# Fitting a minibinder to a GNAT family N-acetyltransferase

This site asks a binder to cover aromatic and aliphatic side chains, spread over strands and helices, while accommodating the charges and backbone groups between them. Burying nonpolar surface generally pays, but a polar group that loses its water needs a new partner. The target is a GNAT family N-acetyltransferase from Chitinophagia, and the binder is a 68-residue miniprotein.

Target sequence: MMNQPEIRIANLEDRALIRSISERTWPSTYGHIISQEQIDFMLDWMYSDSSLAAQFTKGHQFFIACLNGSDIGFCSVSEDEVDHETDNTTKKTQQKAFKLNKLYVLPSAQGTGSGKALLEKAIEVAKNAGAESIFLQVNKHNNAYTFYLKNGFVKEGEFKFDIGNGFFMDDYVMRLRF

Starting binder: QEFELTASEREFLRILLGMPPIKDPKEFEKAMAKRYPNPKDVRYDPKTDKVFMSKELAKQIAREHPNP

Here is the predicted structure of the unmutated complex.
Amino acid sequence: MMNQPEIRIANLEDRALIRSISERTWPSTYGHIISQEQIDFMLDWMYSDSSLAAQFTKGHQFFIACLNGSDIGFCSVSEDEVDHETDNTTKKTQQKAFKLNKLYVLPSAQGTGSGKALLEKAIEVAKNAGAESIFLQVNKHNNAYTFYLKNGFVKEGEFKFDIGNGFFMDDYVMRLRF
Amino acid sequence: QEFELTASEREFLRILLGMPPIKDPKEFEKAMAKRYPNPKDVRYDPKTDKVFMSKELAKQIAREHPNP
């Protein structure tokens, strides 16, 4: 019988673990897309202890996947904060959504169902909170794009922009409606 | 300098920036102007029904929202 990945709730004490997993996944994920300089900048910006602490404080929920006694992946999900300009129509037109902010699995644990287990946890959190959808932003050349398509996500928009100094954005927004 | 936003790009930006569903280019510009009031940053052309964005604002938004 193959062991199934176990998913647990992460807390502030897991920040070093989360950063370690991100450092071990980003080169293989993005090394053919963006420079190492951009990788290093973004890892420091989004995964420093203070940046992760701010994300926890904002209410981002983190989960860790463990397989065969090893922590091998994580994800992060949050309720979408939308500027609702309420006109005099009905509140029924406002639809709650969640954002999948992060989902990473170590290269050594890819193909084990761990990514899907993390995604299913994020979907479960969104559904339990009454959301009608979950969406994400993904680089067009990240192999995860195909993974999200296989899991029923649909592309809703795209943007490509050269930020300068070898940095750029080249992303889709994708959504899974429940 | 400025460039035209396609419908796909407007949809990306509205989602990225937490704006409500907006399909009308004119209404998209109004929503953007609340956040970025400088008229050089986002502009609606009523003759063509198109929205334009400055390269400087696009660079700022991209730097503020680094994804993967």

All structures and outcomes here are computed, with a predicted interface score rather than an experiment deciding each comparison. Every trial makes a substitution in the best design so far and is judged against that design.

## The first helix and the target's strands

The first trial, F12I, ranks far lower than the start. Phe12, in the binder's first helix, lies across the target's Gln137, Gly157 to Phe159, Met169 and Asp171 to Val173. The isoleucine variant has no reliable pose, so its contacts are unknown, but a smaller, branched side chain probably cannot cover this broad patch.

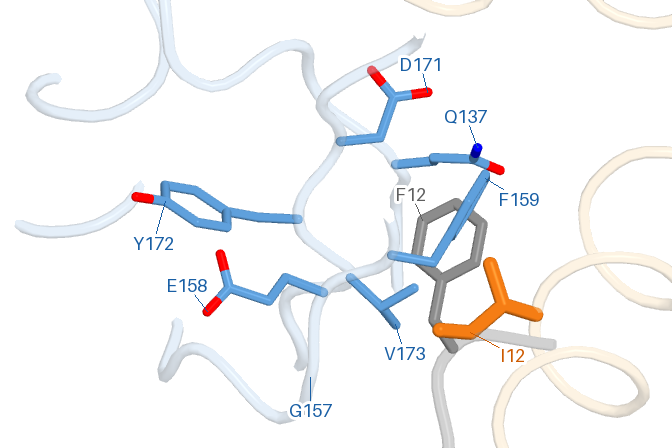
F12I, with the old side chain in gray, the new one in orange and target residues, including Gln137, Phe159 and Val173, in blue. In every panel, a dashed line is a polar contact in that particular model; the discussion ignores those that don't recur across predictions.

With F12H, the modelled interaction gets much weaker. Histidine keeps a flat ring, yet the binder can no longer be placed with confidence. Ring shape alone seems insufficient, and phenylalanine's size and hydrophobicity may both matter.

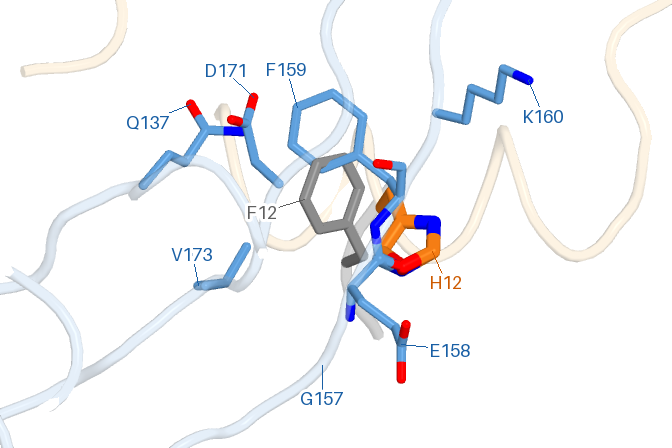
F12H beside target residues Gln137, Phe159, Asp171 and Val173.

L13A is far inferior by the score. The binder's Leu13 rests against the target's Phe159, and shortening it leaves no dependable pose. A methyl group likely leaves a gap where leucine meets the ring.

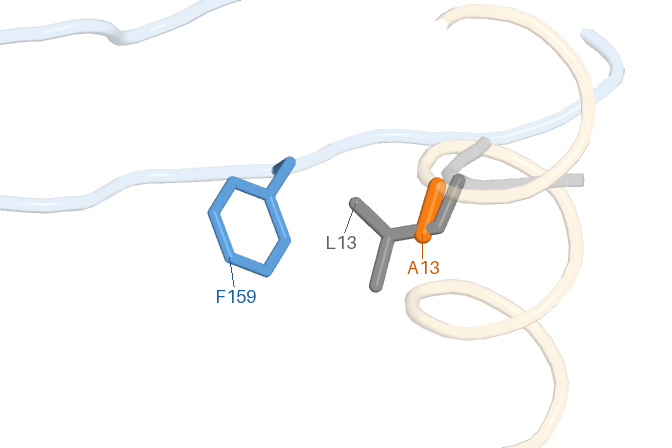
L13A, overlaid on the earlier design's pose, with target Phe159.

Next, S8A ranks much lower. The hydroxyl of the binder's Ser8 hydrogen bonds to the backbone of the target's Glu158. Alanine suits helices but cannot make this side-chain bond, and the variant's uncertain placement suggests that the bond helps position the helix.

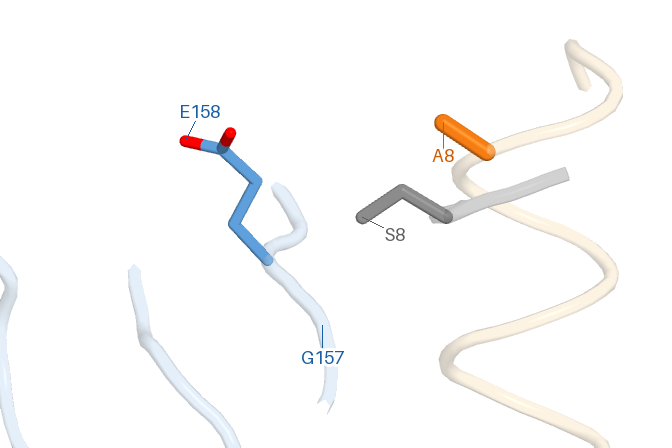
S8A next to target Gly157 and Glu158.

E9N makes the modelled interaction far weaker. Although charged, the binder's Glu9 lies against the target's Phe159, plausibly through its methylene groups. Asparagine is shorter and less favorable in a helix, and either could explain why no convincing complex emerges.

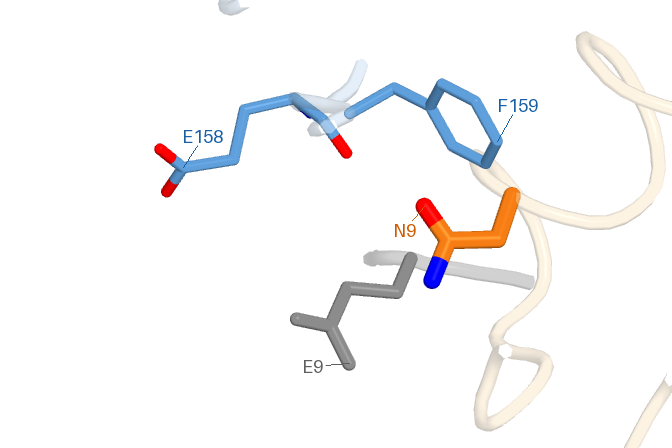
E9N with target Glu158 and Phe159.

## Around the edge of the interface

The E64M variant is much inferior by the score. Glu64, in the binder's third helix, has no consistent target contact, and the methionine version has no trustworthy pose. The contacts do not explain this loss.

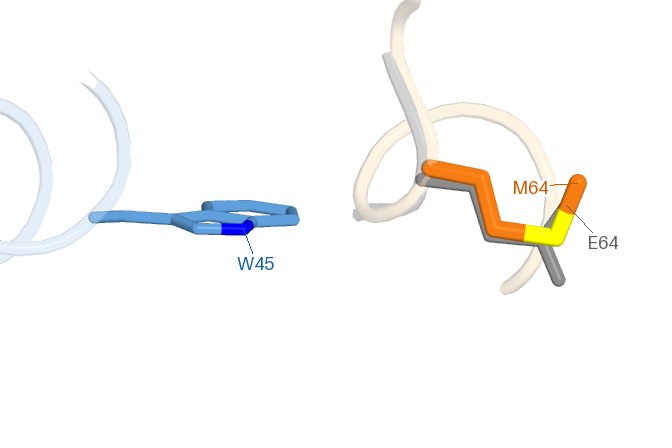
E64M, superimposed on the earlier design's pose, with target Trp45.

R14A ranks far below the starting design. Arg14, in the binder's first helix, sits near the target's Arg175, so alanine might be expected to relieve repulsion. Instead, the predicted placement becomes unreliable. Arginine may support the binder's own structure, though its target contacts offer no explanation.

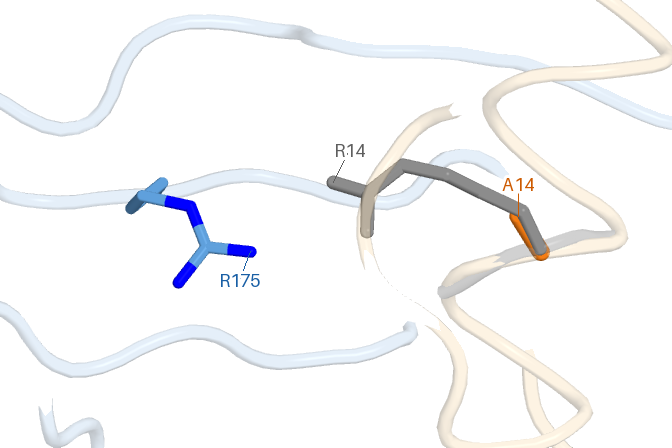
R14A, laid over the earlier design's pose, near target Arg175.

After L5K, the modelled interaction is much weaker. Leu5, in the binder loop before the first helix, only grazes the target's Phe159, and the lysine variant has no well-defined pose. The charge may disturb local packing within the binder. The starting sequence remains the best design so far.

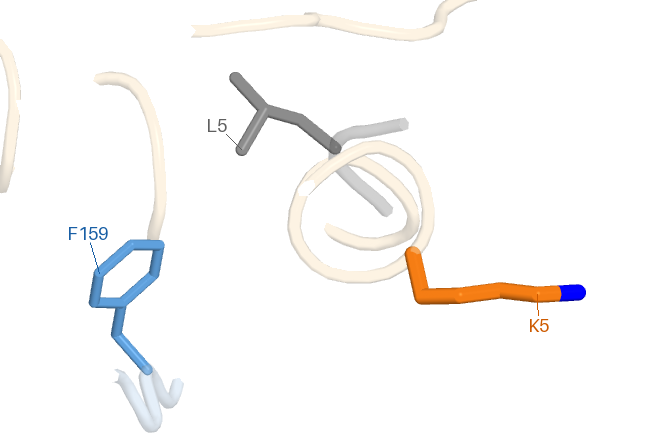
L5K, overlaid on the earlier design's pose, beside target Phe159.

## The C-terminal tail and third helix

P68Y ranks far higher and is carried forward. The binder's terminal proline touches the target's Trp26 and Met42. Tyrosine keeps these contacts and adds Tyr30, Met46, Met169 and Asp171. Its hydroxyl hydrogen bonds to Asp171, and its backbone to the target's Tyr47 and Lys102, while the binder's Asn67 settles against target Lys99. The gain probably comes from filling a pocket rich in aromatics and methionines while also satisfying its polar groups.

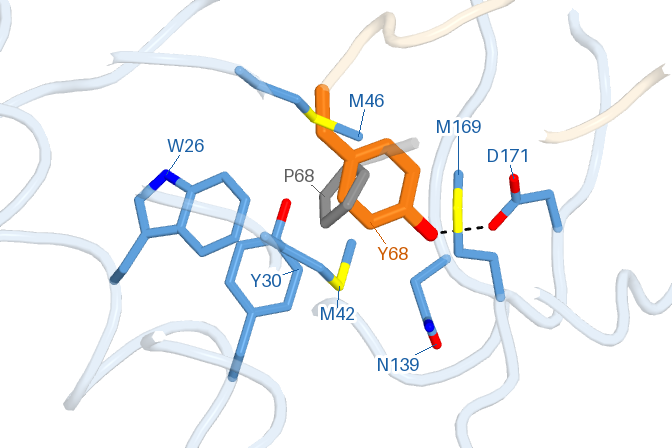
P68Y among target Trp26, Tyr30, Met42, Met46, Met169 and Asp171.

Against this new design, A58F is far inferior by the score. Ala58, in the binder's third helix, now contacts the target's Phe159. Phenylalanine might seem a natural partner, but the variant yields no credible pose, perhaps because the space only accommodates a small side chain.

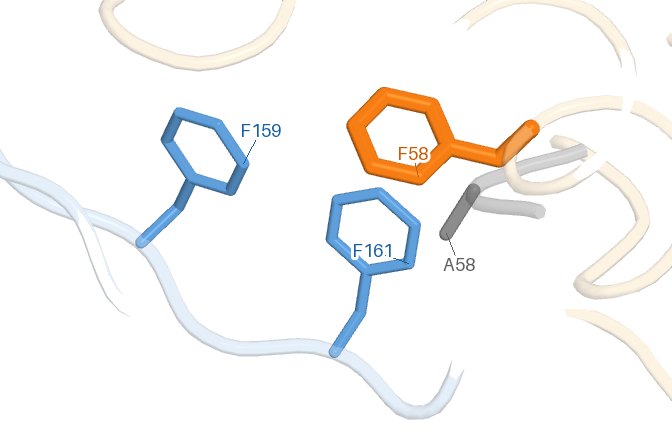
A58F with target Phe159 and Phe161.

Y68Q greatly weakens the modelled interaction. Glutamine gives up tyrosine's packing against the target's aromatics and methionines and lies against Asn101, Lys102, Val138 and Tyr148. Its side chain hydrogen bonds to target Tyr148 and the Leu100 backbone, and its backbone to Tyr30, Gln137 and Asn139.

Contacts shift elsewhere too. The binder's Phe3, Phe12 and Leu16 gain partners, but Ser8 loses its backbone-to-backbone bond with target Glu158, and Phe12 and Ala58 lose touch with target Phe161 and Phe159, respectively. The new hydrogen bonds apparently cannot replace a well-buried ring, so Tyr68 stays.

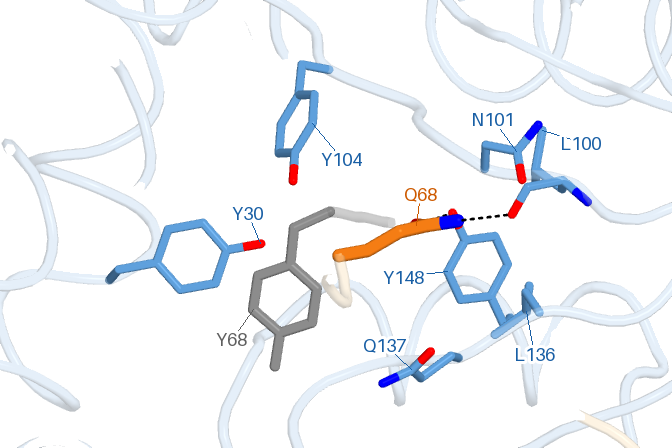
Y68Q with target Tyr30, Leu100, Asn101, Gln137 and Tyr148.

## The first helix and its flanking loops

G18D ranks about level with the best design so far and is not kept. The binder's Gly18, in a loop, makes a backbone-to-backbone hydrogen bond with the target's Asp83. Aspartate trades this for contact with target Asp80 and Val82, while binder Ile15 gains contact with target Arg175. The added packing may offset the lost bond and the repulsion from Asp80.

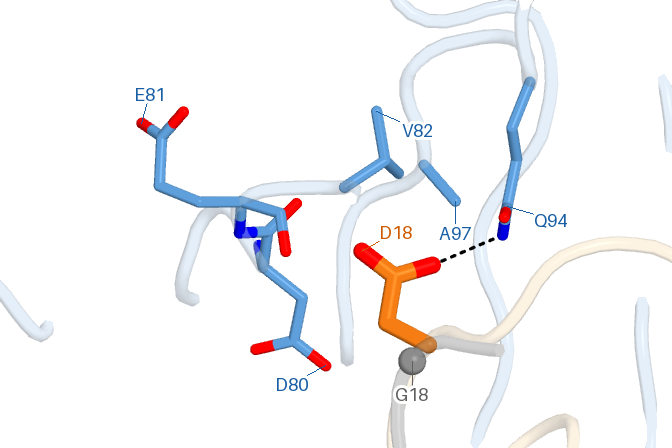
G18D near target Asp80, Glu81, Val82 and Gln94.

Tried again, now with Tyr68 present, L5K is far inferior by the score. In this background the binder's Leu5 rests properly against the target's Phe159, and lysine again leaves the pose unresolved. Both results suggest that this position needs a nonpolar side chain, whether for the fold or the interface.

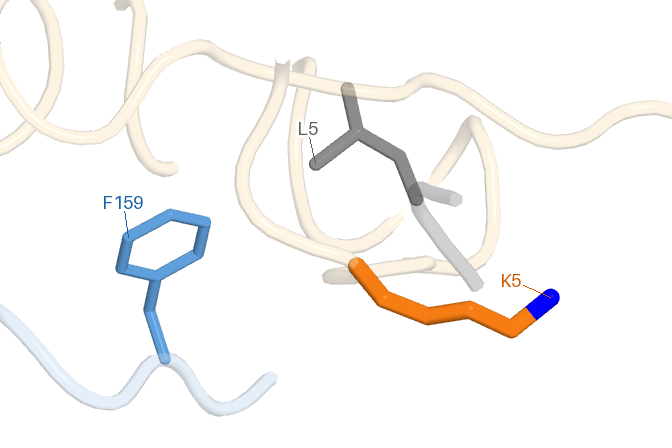
L5K in the Tyr68 background, overlaid on the earlier design's pose, with target Phe159.

F12N ranks much lower. The binder's Phe12 still spans the target's strands, now reaching Phe161 as well, whereas the asparagine variant cannot be placed reliably. Together with isoleucine and histidine, this small polar replacement points to a need for a large, flat, nonpolar surface.

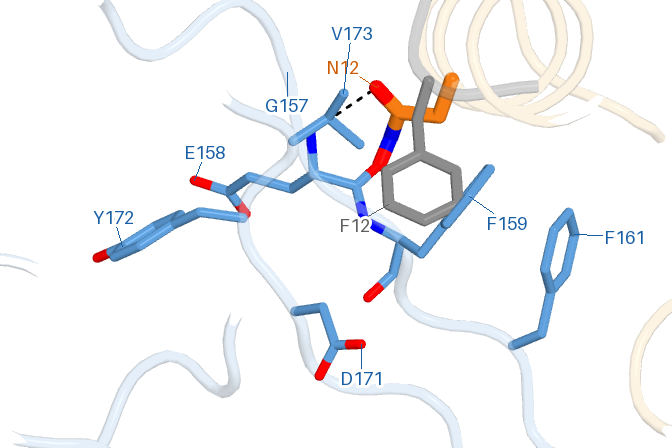
F12N against target Phe159, Phe161, Asp171, Tyr172 and Val173.

## The base of the tail

With P66M, the modelled interaction gets stronger, and the substitution is kept. The binder's Pro66 touches Trp45 and Met46 on a target helix, while methionine instead contacts Gln137, Phe161 and Met169 on the strands. Binder Asn67 exchanges its contact with target Lys99 for a hydrogen bond to Lys102, and binder Pro20 gains contact with target Gln94. The flexible nonpolar side chain plausibly links the tail to the strand patch, and removing proline's backbone constraint may also help.

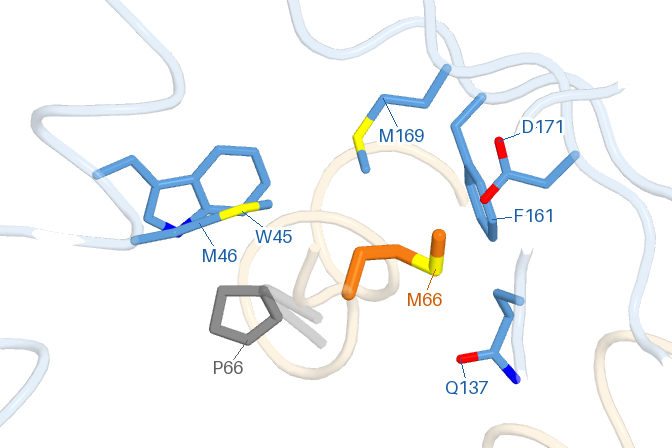
P66M with target Trp45, Met46, Gln137, Phe161 and Met169.

## The whole interface

The best design overall is P66M+P68Y. It ranks far higher than the start, and its interface is predicted with confidence.

Final binder: QEFELTASEREFLRILLGMPPIKDPKEFEKAMAKRYPNPKDVRYDPKTDKVFMSKELAKQIAREHMNY

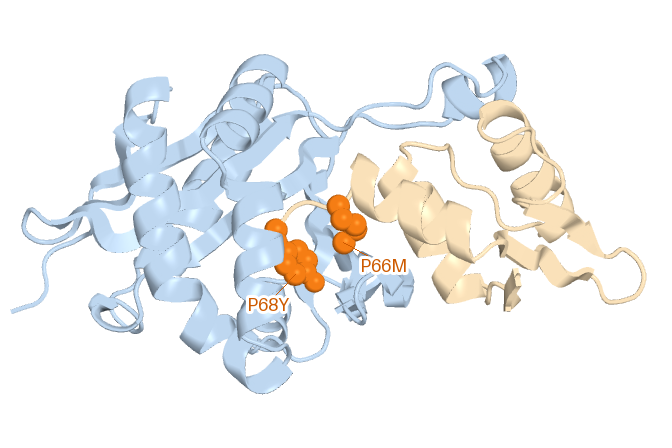
The final complex, with the target in pale blue, the binder in pale orange and the P66M+P68Y side chains as orange spheres.

The predictions favor a binder that engages both the target's strands and the pocket beside them. On the strands, they favor phenylalanine at binder position 12, leucines at 5 and 13 and glutamate at 9 around target Phe159, and a serine hydroxyl at 8 for the Glu158 backbone. In the tail, they favor tyrosine at 68, combining ring burial with a hydrogen bond to target Asp171, and methionine at 66, reaching target Phe161 and Met169.

They disfavor shrinking the first helix's contact residues, placing lysine at 5, adding a bulky ring at 58 or trading the ring at 68 for an amide. Aspartate at 18 brings no clear predicted benefit. The binder's Arg14 and Glu64 are also best retained, even though their target contacts make them look dispensable.